The binder covers a two-part surface on an SHSP domain-containing protein from Bacillaceae: a helical N-terminal segment rich in aromatic and aliphatic residues, and a β-sheet face where hydrophobic side chains lie among acidic ones. The starting design is a 65-residue minibinder with two helices joined by a loop.

Target sequence: MNDDNWLSLMDEWLKNHFLDPLTSVLDETEFRIDVYETDKEFIVEALLTNCQKSSIYLSVNKNVLTIKAMIHDSNLFEEKQRSIEFPVSIDQNPIHAVFANEILEIFIQKEQQQNKKLTSIIDIQFL

Starting binder sequence: MTLREQILETIAEMAELRAQKEALGYYGFSRHIDEVRPINKEYLQRLGELQRLLDEFKREREAQQ

This is the structural model for those sequences.
């Protein structure tokens, strides 16, 4: 079996047998995300392999969180993007983000804050 | 170790981590979230490593052509 055949078979086998049943097409074309919900917060984890850290951009519009990053693919950085729709508006909710070990973790508190300043930029702590 | 062997080893590690997540009811069991999240982060780290290794394998194949 030549290397090109091996790669093609491996890719198909991984998609069918090793990746989580919840893996989406966007996990493959953009980047993998996972979402958790606790009593007090939503937690979003994004795998940003080979990303340019300074390019990570987070924004919120009503109930939609958008994650953008420049990710290295072969010879070039490409902008990759995911949007997560929540069942409630989150644009007034406190948000904290941490990037470590190529994983971006975003913590959205369910308790809203009555503050107009929460409609824009989210600080990312780099560890 | 060869690049193919590194890829297969990473896949084996992911399969083990996937089994651990499934044993904890990965699909939204909130009472197990504290146990599942650390294991899922390890799984994601191995997935990132697999992505890098597959890209390297493709680059080596292109360079030989």
């Amino acid at each position: 079996m030549n290397d090109d055949n091996w790669l093609s078979l491996m890719d198909e086998w991984l998609k069918n047998h090793f990746l989580d049943p919840l893996t989406s097409v966007l996990d493959e074309t953009e980047f993998r995300i996972d979402v958790y919900e606790t009593d007090k917060e939503f937690i979003v984890e994004a795998l940003l392999t080979n990303c340019q850290k300074s390019s990570i951009y987070l924004s919120v519009n009503k109930n939609v969180l958008t994650i953008k990053a420049m990710i290295h693919d072969s010879n070039l950085f490409e902008e990759k993007q995911r949007s997560i729709e929540f069942p409630v508006s989150i644009d007034q909710n406190p948000i904290h983000a941490v990037f470590a070990n190529e994983i971006l973790e975003i913590f959205i508190q369910k308790e809203q804050q009555q503050n107009k300043k929460l409609t824009s930029i989210i600080d990312i702590q780099f560890l | 170790m060869t690049l193919r062997e590194q890829i297969l080893e990473t896949i084996a590690e992911m399969a083990e981590l996937r089994a651990q997540k499934e044993a904890l009811g990965y699909y939204g069991f909130s009472r197990h979230i504290d146990e599942v999240r650390p294991i899922n982060k390890e799984y994601l780290q191995r997935l990132g490593e697999l992505q890098r290794l597959l890209d390297e394998f493709k680059r080596e194949r292109e360079a030989q052509q």

All structures and outcomes described here come from computation, and none has been checked by experiment. Each candidate introduces mutations into the parent, the best binder up to that point.

## Candidate 1: E16D

Binder E16, on helix 1, has no consistent contact with the target. Shortening it to aspartate leaves predicted binding essentially unchanged, and the parent is retained. The aspartate also lacks a partner, so this conservative exchange probably has little to disturb.

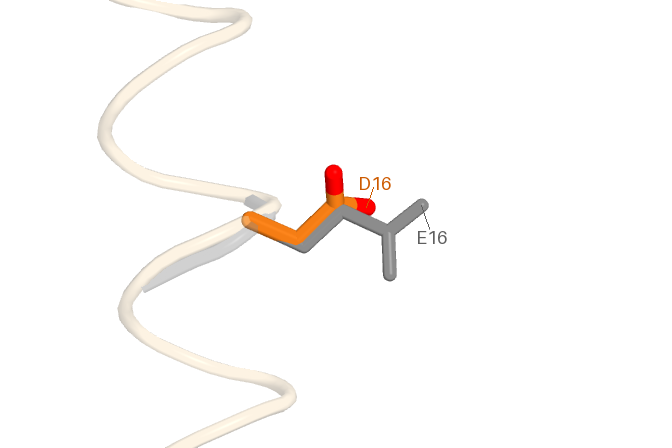
E16D, with no target residue near enough to draw; close-ups show old side chains in gray, new ones in orange and target residues in blue. In every panel, a dashed line is a polar contact in that particular model; the description keeps to bonds found in a majority of the models.

## Candidate 2: K41N and F57N

Both positions lie on helix 2, where K41 forms a salt bridge with target E105 and F57 rests against target D3, W6 and L7. The double mutant is far inferior by the score and cannot be placed reliably on the target. Asparagine supplies neither a positive charge nor an aromatic face, and either loss could be responsible.

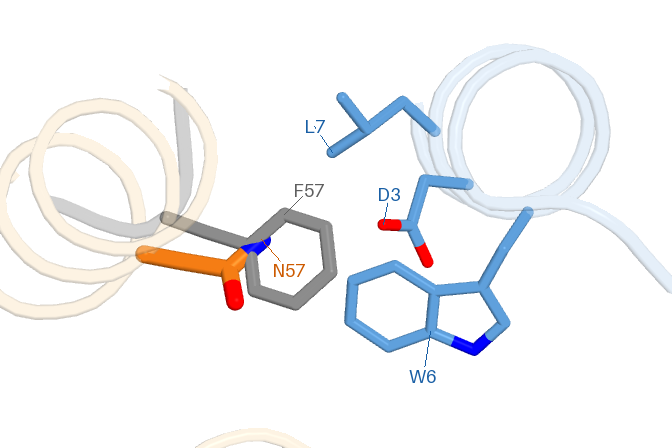
F57N with target D3, W6 and L7.

## Candidate 3: R37H

R37, on helix 2, lies across target Y36 and I43 and forms salt bridges with target E45 and E105. With histidine here, predicted binding is much weaker. No dependable binding geometry emerges, plausibly because the shorter, mostly neutral histidine cannot replace arginine between the glutamates.

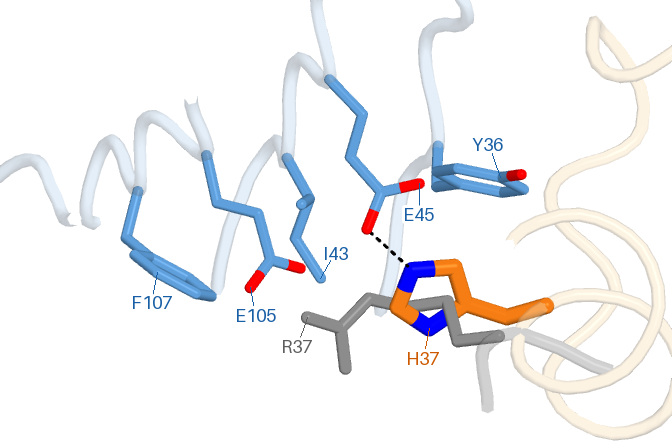
R37H with target Y36, I43, E45, E105 and F107.

## Candidate 4: L47P

Binder L47, midway along helix 2, contacts R32 and L47 of the target. Proline is predicted to destabilize the complex severely, and the binder's placement becomes uncertain. Proline lacks a backbone amide hydrogen, so it likely distorts the helix as well as removing the leucine's contacts.

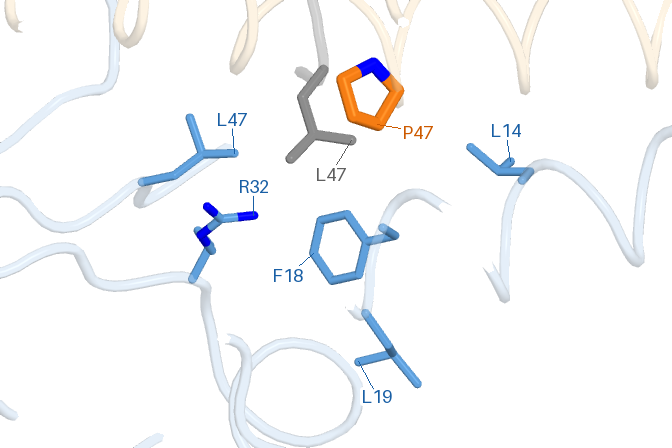
Binder L47P with target L14, F18, L19, R32 and L47.

## Candidate 5: A15E, I33L and R52K

On helix 1, A15 touches target F18. On helix 2, I33 meets target Y36, while R52 lies against target T49 and N50 and pairs with target E102. The combination underperforms in silico and is discarded.

K52 preserves the arginine's contacts, L33 adds target T38, and E15 hydrogen-bonds to target W13. However, binder K21 loses its salt bridge to target D20, and hydrogen bonds to the backbone of target H17 and F18 disappear. A glutamate beside the aromatic patch may unsettle this region, although its effect is not isolated.

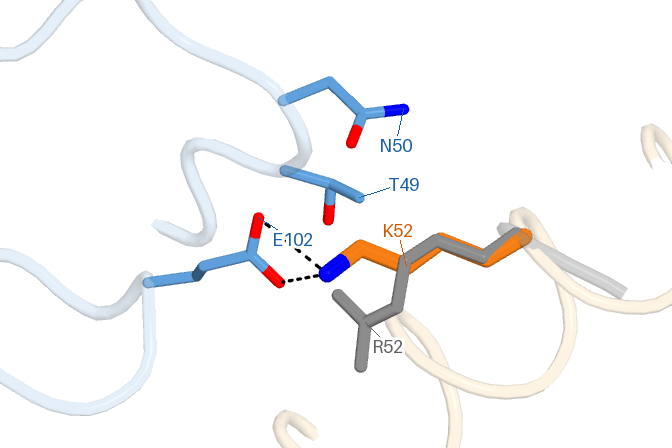
R52K with target T49, N50 and E102.

## Candidate 6: Y26K

Y26, in the binder's connecting loop, only grazes target D20 and L22. The lysine variant is predicted to bind more weakly, so the starting design remains the parent. K26 finds no lasting partner, and the contacts of binder K21 with target D20 and binder L44 with target R32 are lost. The tyrosine may help indirectly, by holding the loop in shape.

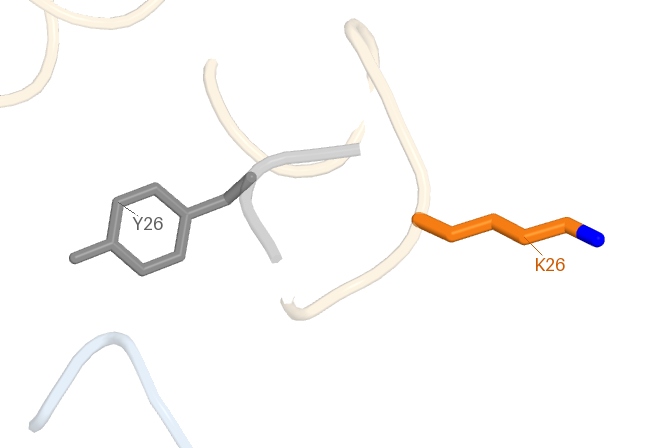
Y26K, with the old binder superimposed on the new pose and no target residue near enough to draw.

## Candidate 7: I33V

I33, near the start of helix 2, sits against target Y36. Valine outperforms it in silico, and this candidate becomes the parent. V33 contacts both Y36 and T38 of the target, while binder K41 and R61 settle against their salt-bridge partners, target E105 and D4.

The smaller side chain may let the helix seat more closely. Leucine also reaches target T38 in candidate 5, but the accompanying mutations prevent a direct comparison.

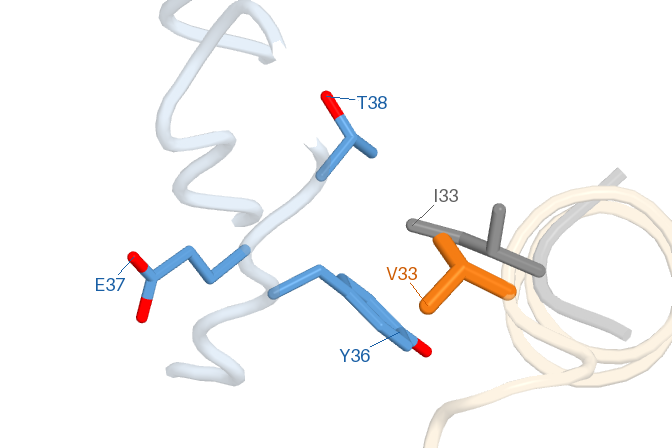
I33V with target Y36, E37 and T38.

## Candidate 8: R4K, K41I and L54F

R4, on helix 1, pairs with target D3 and touches target W6. On helix 2, K41 pairs with target E105 and L54 brushes target L7. The candidate is level with the parent by the score and is not adopted.

K4 retains the arginine's interactions, I41 lies against target E45, I103 and E105, and F54 reaches target L7, M10, D11 and L14. The added packing may offset the lost salt bridge at position 41.

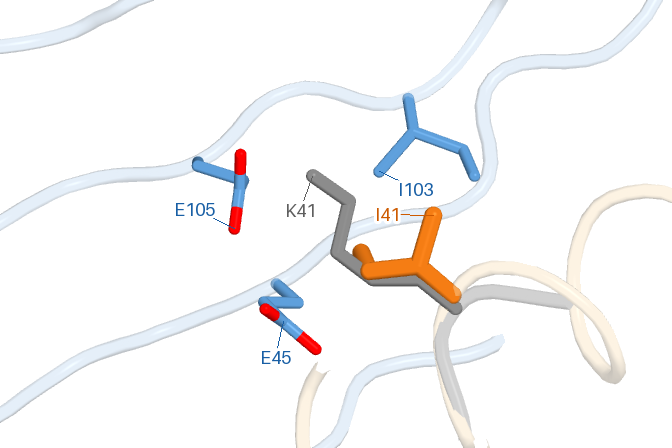
K41I with target E45, I103 and E105.

## Candidate 9: L8A, R37F and R52P

L8, on helix 1, contacts target W6 and M10. On helix 2, R37 bridges target E45 and E105, and R52 pairs with target E102. Predicted binding is far weaker for the triple mutant, with no trustworthy arrangement of the complex. Reduced hydrophobic contact, lost charge pairs and a proline within the helix could all contribute.

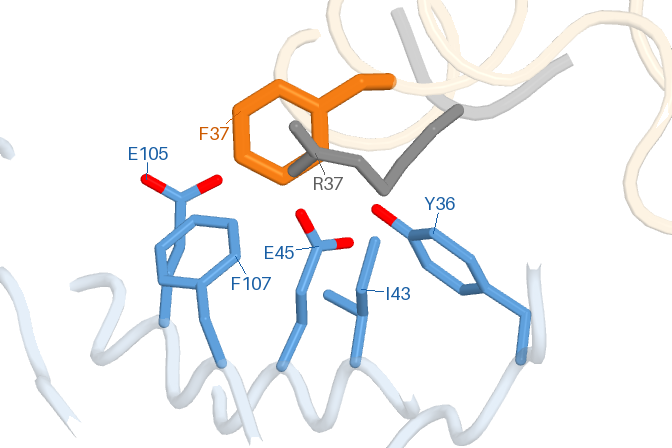
R37F with target Y36, I43, E45, E105 and F107.

## Candidate 10: K41I, Y43Q and F57K

Along helix 2 of the parent, K41 pairs with target E105, Y43 touches target D20, and F57 meets target D3 and L7. This candidate underperforms in silico by a wide margin.

I41 contacts target E45 and I103, Q43 touches target F18, and K57 gains a salt bridge to target D3. Helix 1 meanwhile loses interactions with target L14, L19 and D20. Removal of the aromatic rings is a plausible cause, since K41I is tolerated in candidate 8, though alongside different mutations.

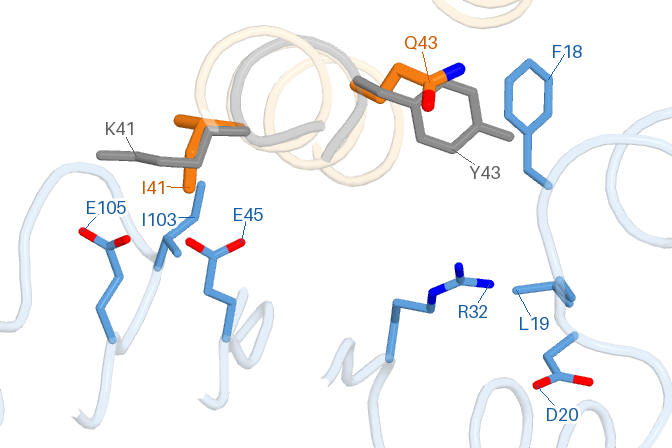
K41I and Y43Q with target F18, L19, D20, R32, E45, I103 and E105.

## Candidate 11: R18E and Y27L

R18, on helix 1, hydrogen-bonds to the backbone of target H17, F18 and L19. Y27, in the binder's loop, hydrogen-bonds to target D20 and touches target P21. Replacing both makes no appreciable difference to predicted binding, and the parent stands. Neither new residue engages the target consistently, which suggests that these contacts with the target's loop are dispensable here.

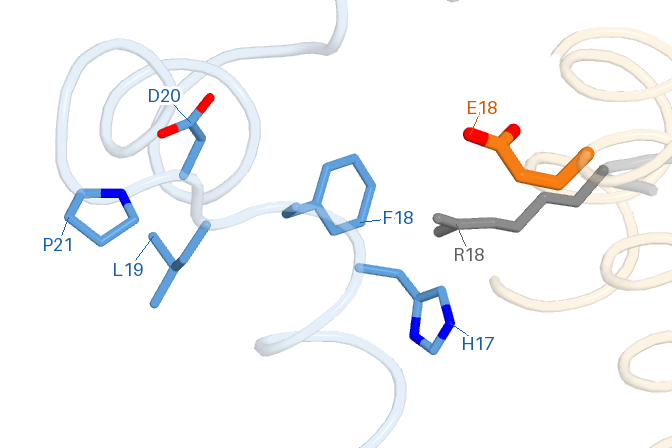
R18E with target H17, F18, L19, D20 and P21.

## Candidate 12: V36H and D55P

V36 and D55, both on helix 2, make only glancing contact with target Y36 and N50, respectively. Together the mutations are predicted to stabilize the complex, and both pass into the new parent.

H36 rests against target Y36 and hydrogen-bonds to it, whereas P55 has no regular partner. The histidine is the likelier contributor, since its polar ring suits both the ring and the hydroxyl of tyrosine, but neither mutation is examined alone.

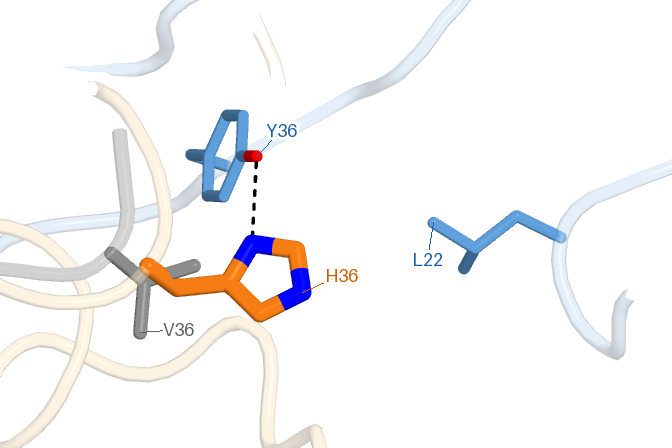
V36H with target L22 and Y36.

## Candidate 13: L17F

Binder L17, on helix 1, makes no sustained contact with the target. The phenylalanine variant performs comparably in silico and is not carried forward. Its ring also stays clear of the interface, where the extra hydrophobic surface presumably has nothing to act on.

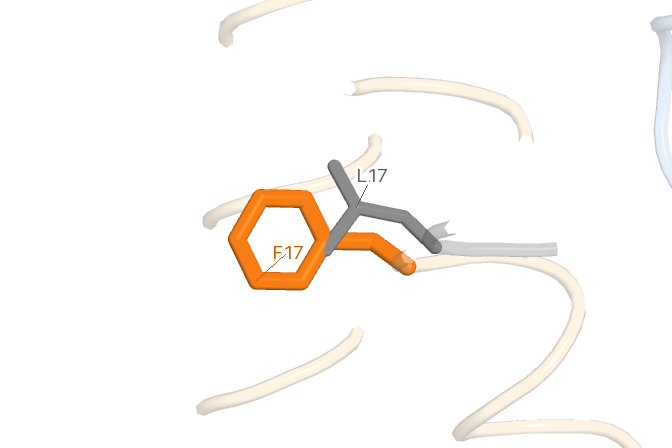
L17F, with no target residue near enough to draw.

## Candidate 14: F29S, S30N and H32F

At the start of helix 2, F29 skims target E37, S30 touches target T38, and H32 has no stable partner. The triple mutant is predicted to bind more tightly and replaces the parent.

N30 hydrogen-bonds to both the backbone and the side chain of target D39. S29 makes only light contacts, and F32 none that persist. The asparagine's amide may secure this end of the helix, although the gain can be assigned only to the mutations as a group.

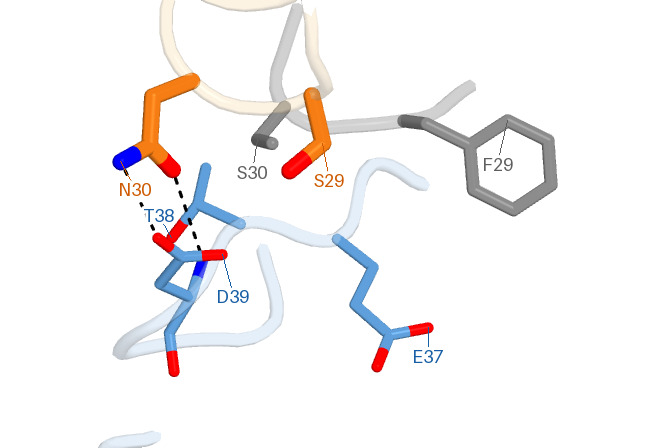
S30N and F29S with target E37, T38 and D39.

## Candidate 15: T2S, A23P and Q64N

Binder T2 precedes helix 1, A23 lies near that helix's end, and Q64 is at the end of helix 2; none regularly touches the target. The candidate is inferior by the score and is set aside. The new residues also stay off the target, and packing is gained elsewhere, so the contacts do not explain the decline. Proline may strain helix 1.

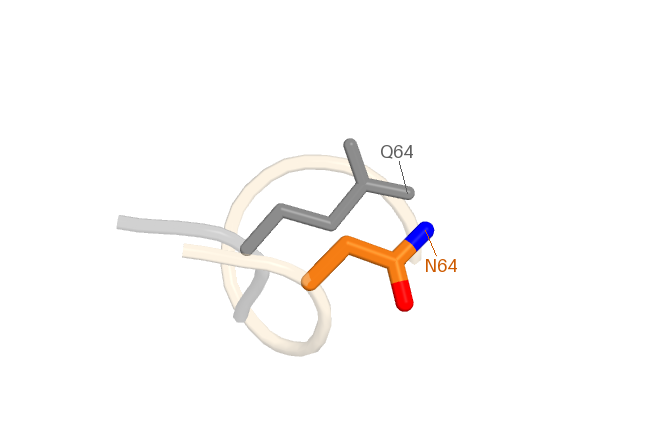
Q64N, with no target residue near enough to draw.

## Candidate 16: R4I, R18Y and R61N

R4 and R61, near the binder's termini, form salt bridges with target D3 and D4, respectively, and R18 hydrogen-bonds to the backbone of target F18 and L19. Predicted binding is about the same without these arginines, and the parent is kept.

Y18 lies along target L19, D20 and P21, I4 disengages, and N61 makes only marginal contact. The terminal salt bridges may add little, as is common for charge pairs exposed to water.

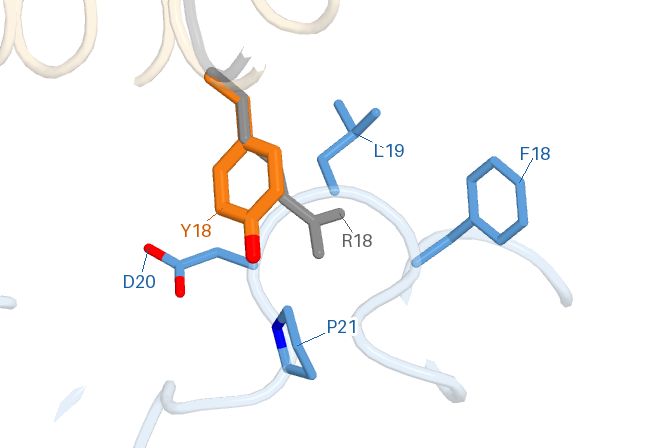
R18Y with target F18, L19, D20 and P21.

## Final design and interface preferences

The best design is candidate 14, which carries F29S, S30N, H32F, I33V, V36H and D55P. It is far superior to the starting design by the score, and its interface is modelled with confidence.

Final binder sequence: MTLREQILETIAEMAELRAQKEALGYYGSNRFVDEHRPINKEYLQRLGELQRLLPEFKREREAQQ

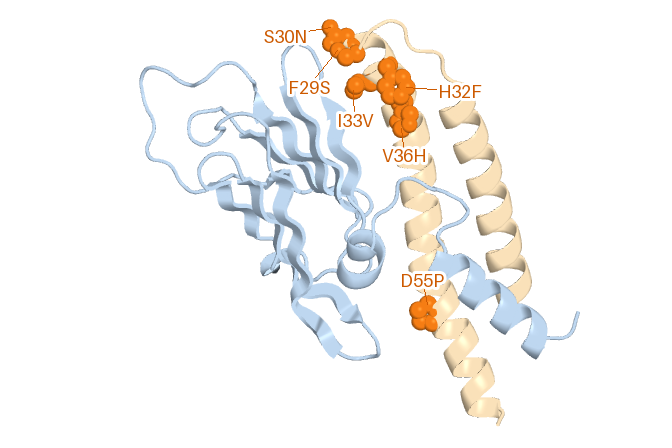
The final complex, with the target in pale blue, the binder in pale orange and side chains that differ from the start as orange spheres.

The predictions favor a binder whose second helix lies closely along the target's sheet. The clearest preference is for a long, positive side chain at binder position 37, reaching target E45 and E105. Nearby, a compact valine at 33 suits target Y36 and T38. Hydrogen-bonding residues at 36 and 30 appear to suit target Y36 and D39, though that evidence comes from combined mutations. Farther along, the favored designs keep leucine at 47 and an aromatic ring at 57 against the target's N-terminal helix.

Binder positions 16 and 17 tolerate the substitutions tried, as do 4, 18, 27 and 61 in combination. The predictions argue against replacing R37, placing lysine at 26 and, less directly, making position 57 polar. Proline is accepted at 55 alongside V36H, but is best avoided at 47, within the stretch of helix that carries the interface.